# Nanobody variants against a bacterial integron gene cassette protein

Target, a bacterial integron gene cassette protein: MAKKTTAAHLVKQGMTILVDSLRWVVLESLYDLHGNGPNQPRQIIICDAHPDRAKETGVYMRGVHFSFETSAIVELGE

Starting nanobody binder, numbered sequentially along its chain: QVQLVESGGGLVQAGGSLRLSCAASGSLPNVVSRGWYRQAPGKQRELVATIKDDGSLEYADSVKGRFTISRDNAKNTVYLQMNSLKPEDTAVYYCRHLQKRPNVDIYYWGQGTQVTVSS

A model of the two together, with the target as the first chain:
């Protein structure tokens, strides 16, 4: 199957993204103009571990923040 | 997969001391900064102290000389020793780990622990 991707600034609440081949559920997606220094914008994507992954591993991580360059390619999951 | 758990908060009289701990349930590669932040009601979350992987330290001006950050790499634990506590230190204290990756920075936060300093 072909990988499904999008730009970080297009990631929205409710999507599932893959980071380190692990599934994360997006709770918020926020633009931060100064996220990496003055006029160095970042997309801040706030996630919980996907319920299926958390149930399987027993780890219920919440509120993990990802800071991407706004045009960075983000892989989507189911 | 890593979970951060804070402990050591509570109610203390002004002038007292508390020691906060933040234990990670596993190791994370490429963690460049570990630290403590706090948030009082109606205020923005603010930096309290950080310790970088190279050993460099940063403290908020309001806590310099009173708070000390340290870590135990073998236990994946970071500590905040808080001395000479003031009512102004009342807040929820959060542990944070910053992991840097080639195309993403990952901020891991704990659930927070309440510190209340009575006069």

All structures and effects on binding described here were computed, not measured.

## N103→K + D105→N

This variant, with two mutations in the binder's CDR3, was predicted to bind worse than the starting design. Binder N103 had only grazed target S67, F68, E69 and A72, whereas D105 had formed a salt bridge with target R42 and a backbone hydrogen bond with S67. The variant could not be placed reliably on the target. Removing an acid and adding a lysine may have been unfavorable near R42, but the two effects could not be separated. The starting sequence remained the working design.

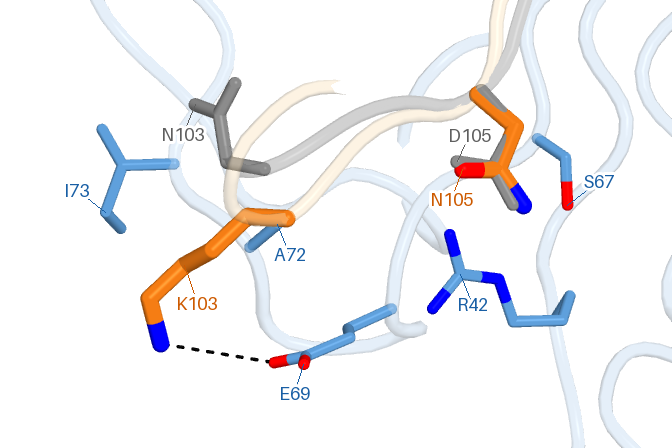
D105→N and N103→K near target R42, S67, E69 and A72, with old side chains in gray, new ones in orange and target residues in blue. Throughout, dashed lines are the polar contacts of just the one model drawn; the text counts only contacts that most of the models share.

## I106→M + Y107→R

Predicted affinity was lower with this CDR3 pair, and it was dropped. Binder I106 had packed against target F66, while Y107 had rested on target H65 and hydrogen-bonded to it through the backbone. No dependable bound structure emerged for the variant. A branched side chain and an aromatic ring had given way to long, flexible ones, which may have fitted this target strand less well.

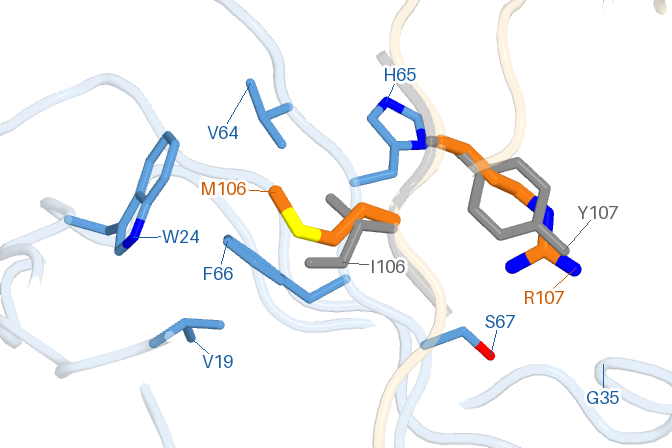
Y107→R and I106→M beside target V64, H65, F66 and S67.

## P29→I + D53→I

With these mutations in CDR1 and CDR2, the nanobody was predicted to bind better. Neither binder position touched the target consistently, before or after, so contacts did not explain the gain. An effect on the binder's own loops was possible, though neither mutation could be credited separately. Both entered the working design.

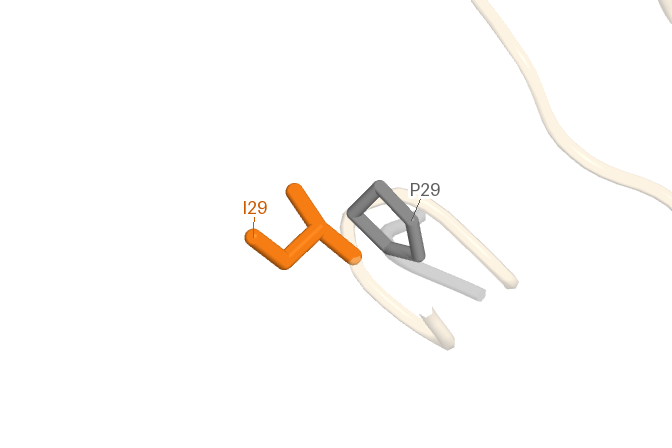
P29→I, with no target residue close enough to be drawn.

## I106→V + Y108→F

The variant was predicted to bind far worse than the new working design. Binder I106 had lain against target F66, and Y108 against target M61 and V64. Chemically the changes were modest, removing one carbon and one hydroxyl group, yet the model no longer settled on a binding mode. This suggested a closely fitted stretch of CDR3, without showing which mutation mattered more. Neither was kept.

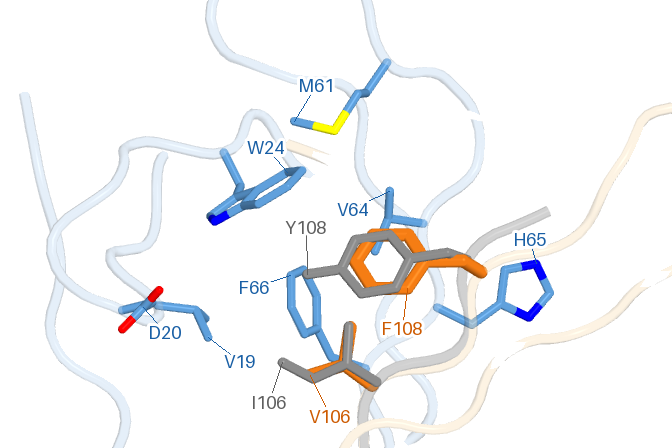
I106→V and Y108→F near target M61, V64, H65 and F66.

## V104→Y

Tyrosine at this CDR3 position gave a much lower predicted affinity and was discarded. Binder V104 had nestled against the rings of target F66 and F68, a natural setting for a small hydrophobic side chain. With tyrosine, the arrangement of the complex became uncertain. Its bulk and polar hydroxyl were probably hard to accommodate there.

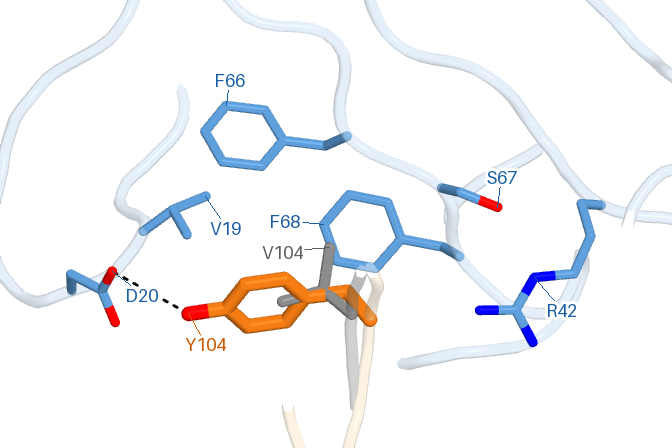
V104→Y next to target V19, F66 and F68.

## I106→V

On its own, this mutation was predicted to bind worse, and I106 stayed. Valine still packed against target F66, as isoleucine had, but the shorter side chain presumably covered the ring less fully. The loss was smaller than for I106→V + Y108→F, which suggested that Y108→F had added to the penalty in that pair.

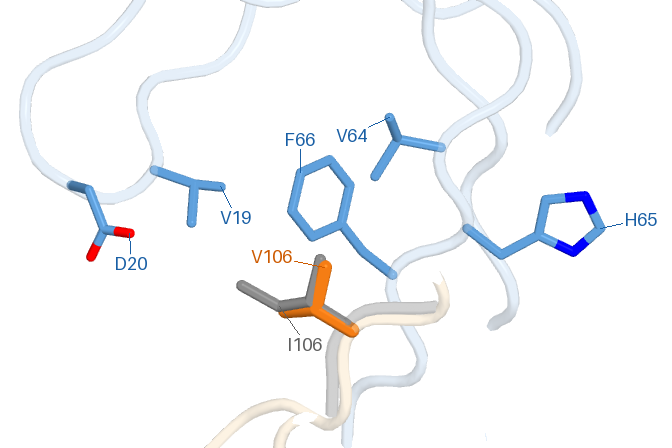
I106→V with target V19, V64 and F66 nearby.

## Y107→K

Predicted affinity fell when lysine replaced this tyrosine. The binder's backbone hydrogen bond to target H65 survived, but the side-chain packing against H65 disappeared. A flat aromatic ring likely suited the histidine better than a flexible, positively charged chain, a reading also consistent with the earlier variant containing Y107→R. The working design retained Y107.

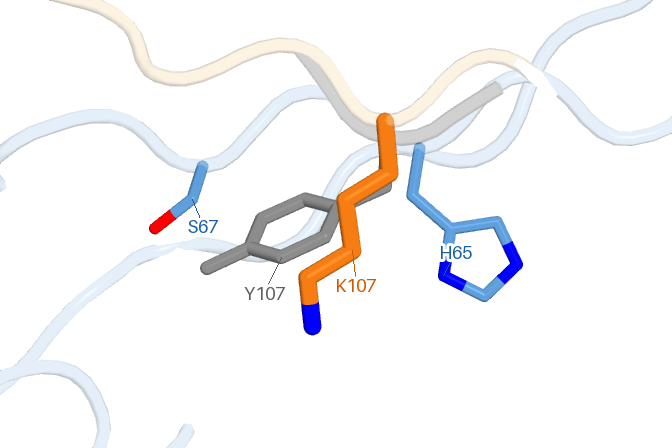
Y107→K alongside target H65 and S67.

## V104→I

The isoleucine variant was predicted to bind worse and was set aside. Like valine, it packed against target F66 and F68. Elsewhere, binder N103 gained a backbone hydrogen bond with target E69, while binder Q1 lost its packing on target M61. Even one extra carbon may have shifted how the nanobody sat, with the new bond failing to compensate.

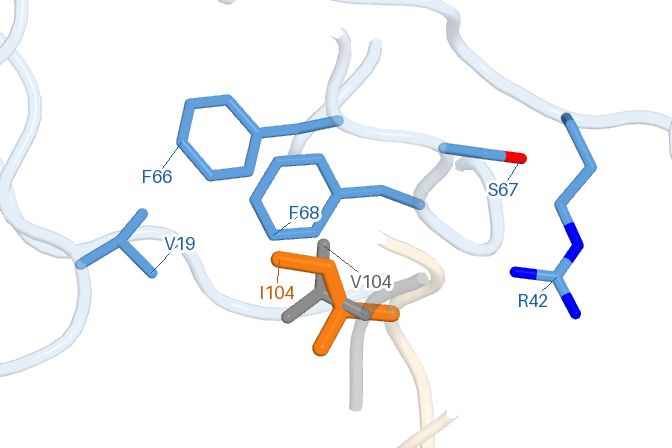
V104→I near target F66, S67 and F68.

## D105→M + Y108→G

This pair was predicted to bind far worse, so the working design stood. Methionine could not reproduce the salt bridge from binder D105 to target R42, and glycine had no side chain to replace Y108 against target M61 and V64. No trustworthy complex was obtained. Either loss, or the backbone flexibility that glycine brings, could have contributed.

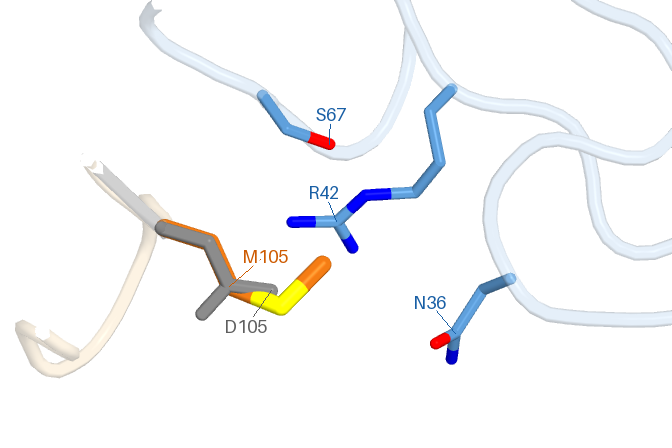
D105→M near target N36, R42 and S67.

## I106→H

Histidine lowered predicted affinity sharply and was not adopted. Binder I106 had offered a purely nonpolar surface to target F66, whereas the histidine variant had no well-defined position on the target. A polar, planar ring was probably a poor substitute. Together with the valine and methionine variants, this pointed to a need for both the hydrophobicity and the shape of isoleucine.

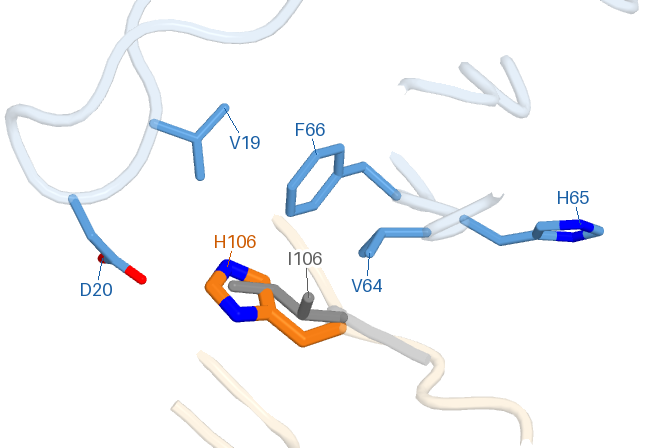
I106→H among target V19, D20, V64 and F66.

## V104→F

With phenylalanine here, the binder was predicted to bind worse. The ring kept valine's contacts with target F66 and F68 and also reached target V19, while binder W109 began to pack on target H65. Broader contact thus did not improve the prediction. The milder loss than with tyrosine suggested that the hydroxyl had carried its own cost. V104 was retained.

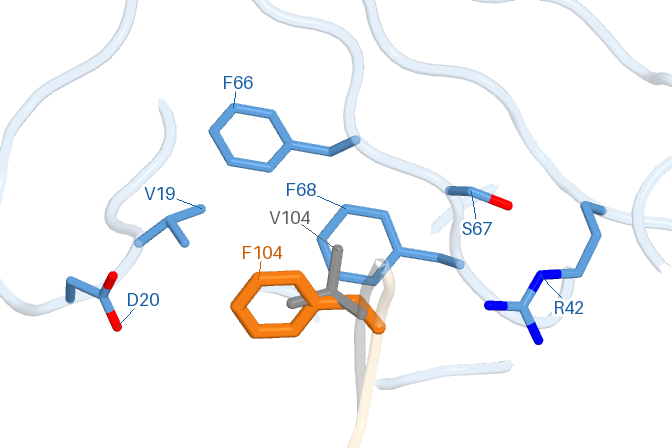
V104→F beside target V19, F66 and F68.

## N103→L

Predicted affinity was lower for the leucine variant. In the working design, binder N103 only brushed target S67 and F68; leucine instead packed against target E69 and made a backbone hydrogen bond to it. These added contacts did not account for the decline, although a nonpolar side chain may have been a poor neighbor for glutamate. The mutation was not carried forward.

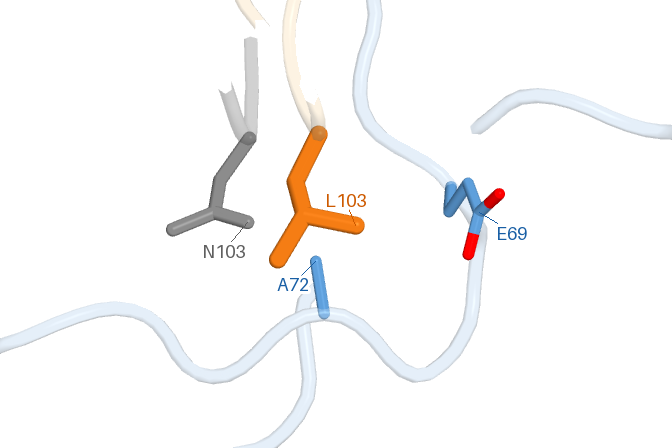
N103→L near target E69 and A72.

## D105→N + Y108→V

This variant was predicted to bind about as well as the working design. Binder N105 kept the backbone hydrogen bond with target S67 but lost the salt bridge to R42. Binder V108 merely skimmed target G63, giving up tyrosine's packing on M61 and V64, and binder Q1 also lost contact with M61.

In exchange, binder W109 formed a backbone hydrogen bond with target G63 and packed on H65. These gains may have offset the losses, and neither the salt bridge nor Y108 appeared indispensable in this combination. With no net improvement, the working design was unchanged.

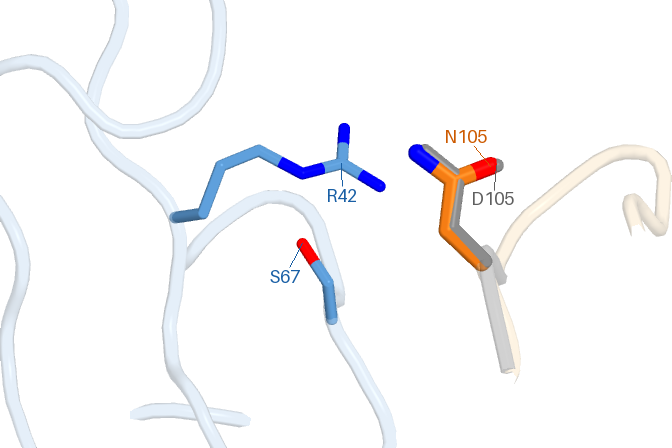
D105→N next to target R42 and S67.

## R101→G

A steep drop in predicted affinity followed this CDR3 mutation. Binder R101 had formed a salt bridge with D20, in a target loop, and without the arginine the model found no convincing way to seat the nanobody. The charge pair probably helped hold CDR3 in place, though glycine could also have loosened the loop itself. R101 stayed.

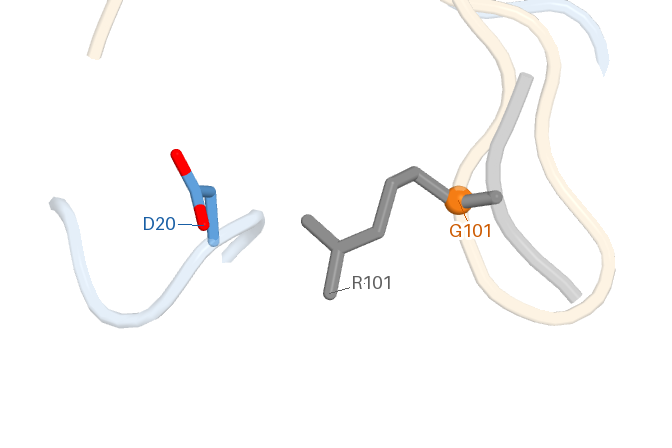
R101→G opposite target D20.

## L98→H

The histidine variant was predicted to bind far better. Neither leucine nor histidine at this binder position, early in CDR3, made lasting contact with the target, so the contacts offered no explanation. The mutation may have favored a loop conformation suited to binding. It joined P29→I and D53→I in the working design.

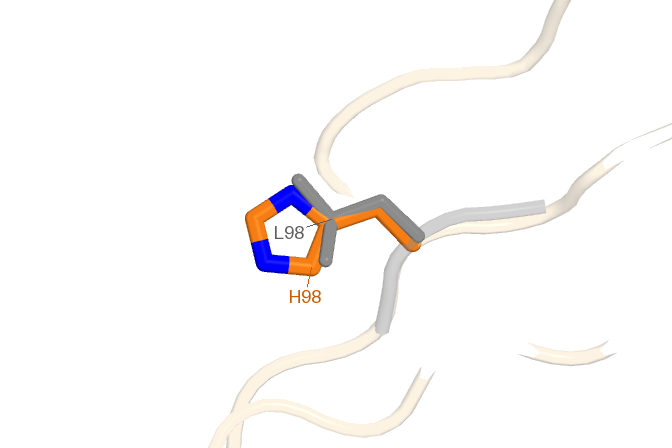
L98→H, with no target residue near enough to be shown.

## Q99→E

Predicted affinity was higher with glutamate at the neighboring CDR3 position. Binder residue 99 had no persistent target contact in either form, leaving the cause open. The new negative charge may have helped organize a loop that also carried binder K100 and R101. The mutation was added to the working design.

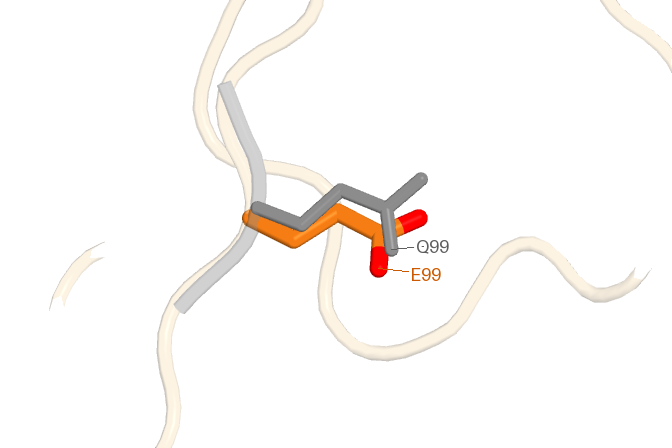
Q99→E, with no target residue within drawing range.

## V104→M + D105→L

These mutations were predicted to bind far worse than the working design, and both were rejected. Binder M104 kept valine's packing on target F66 and F68 and extended to V19. Binder L105 preserved the backbone hydrogen bond with target S67 but lost the salt bridge to R42. Extra bulk at 104 and a nonpolar side chain near the arginine could each have hurt, and their shares were not resolved.

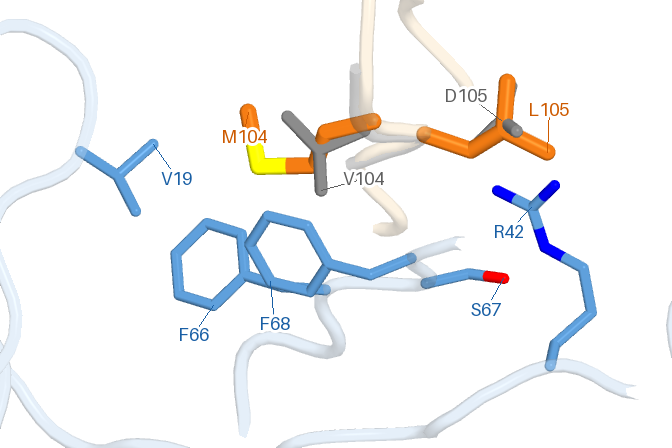
V104→M and D105→L near target V19, R42, F66, S67 and F68.

## The final design

The best design overall carried P29→I + D53→I + L98→H + Q99→E. It was predicted to bind far better than the start, with a confidently modelled interface.

Final sequence: QVQLVESGGGLVQAGGSLRLSCAASGSLINVVSRGWYRQAPGKQRELVATIKIDGSLEYADSVKGRFTISRDNAKNTVYLQMNSLKPEDTAVYYCRHHEKRPNVDIYYWGQGTQVTVSS

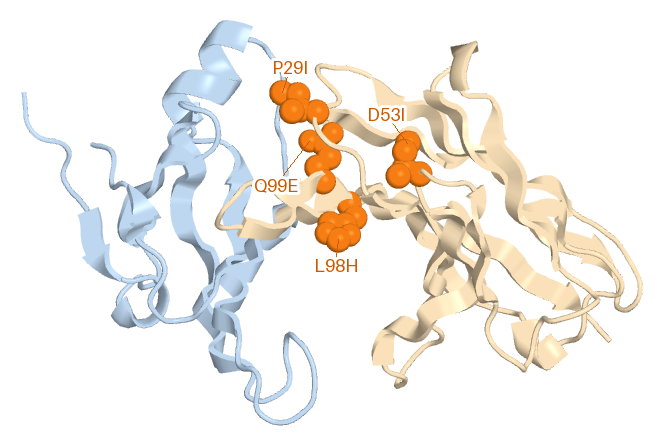
The whole final complex, with the target in pale blue, the binder in pale orange and side chains that differ from the start as orange spheres.

## What the predictions favored for this target

The interface was carried mainly by CDR3 lying along the target strand from V64 to F68, with backbone hydrogen bonds from binder D105 to target S67 and from Y107 to H65. The predictions favored a small, branched valine at 104 against target F66 and F68, isoleucine at 106 against F66, and an aromatic tyrosine at 107 against H65. Binder Y108 covered target M61 and V64, although valine was tolerated there alongside D105→N.

Charge pairs supported this core. Arginine at binder 101 was strongly favored opposite target D20. Aspartate at 105 suited target R42, but that salt bridge could be lost without net cost in one pair of mutations.

The framework also took part in the final model. Binder Q1 packed on target L22 and M61 and hydrogen-bonded to R53, Q3 lay against V59 and M61, and W109 rested on H65. Binder K100 sat near target R42, a potentially repulsive pairing that no variant tested.

The predictions argued against larger side chains at binder 104, smaller or polar ones at 106, positive charges at 107 and glycine at 101. Variants with nonpolar residues at 103 or 105 also fared worse. Every predicted gain came from positions without steady target contact, so the favored approach was to preserve the contacting CDR3 residues and vary the loop positions around them.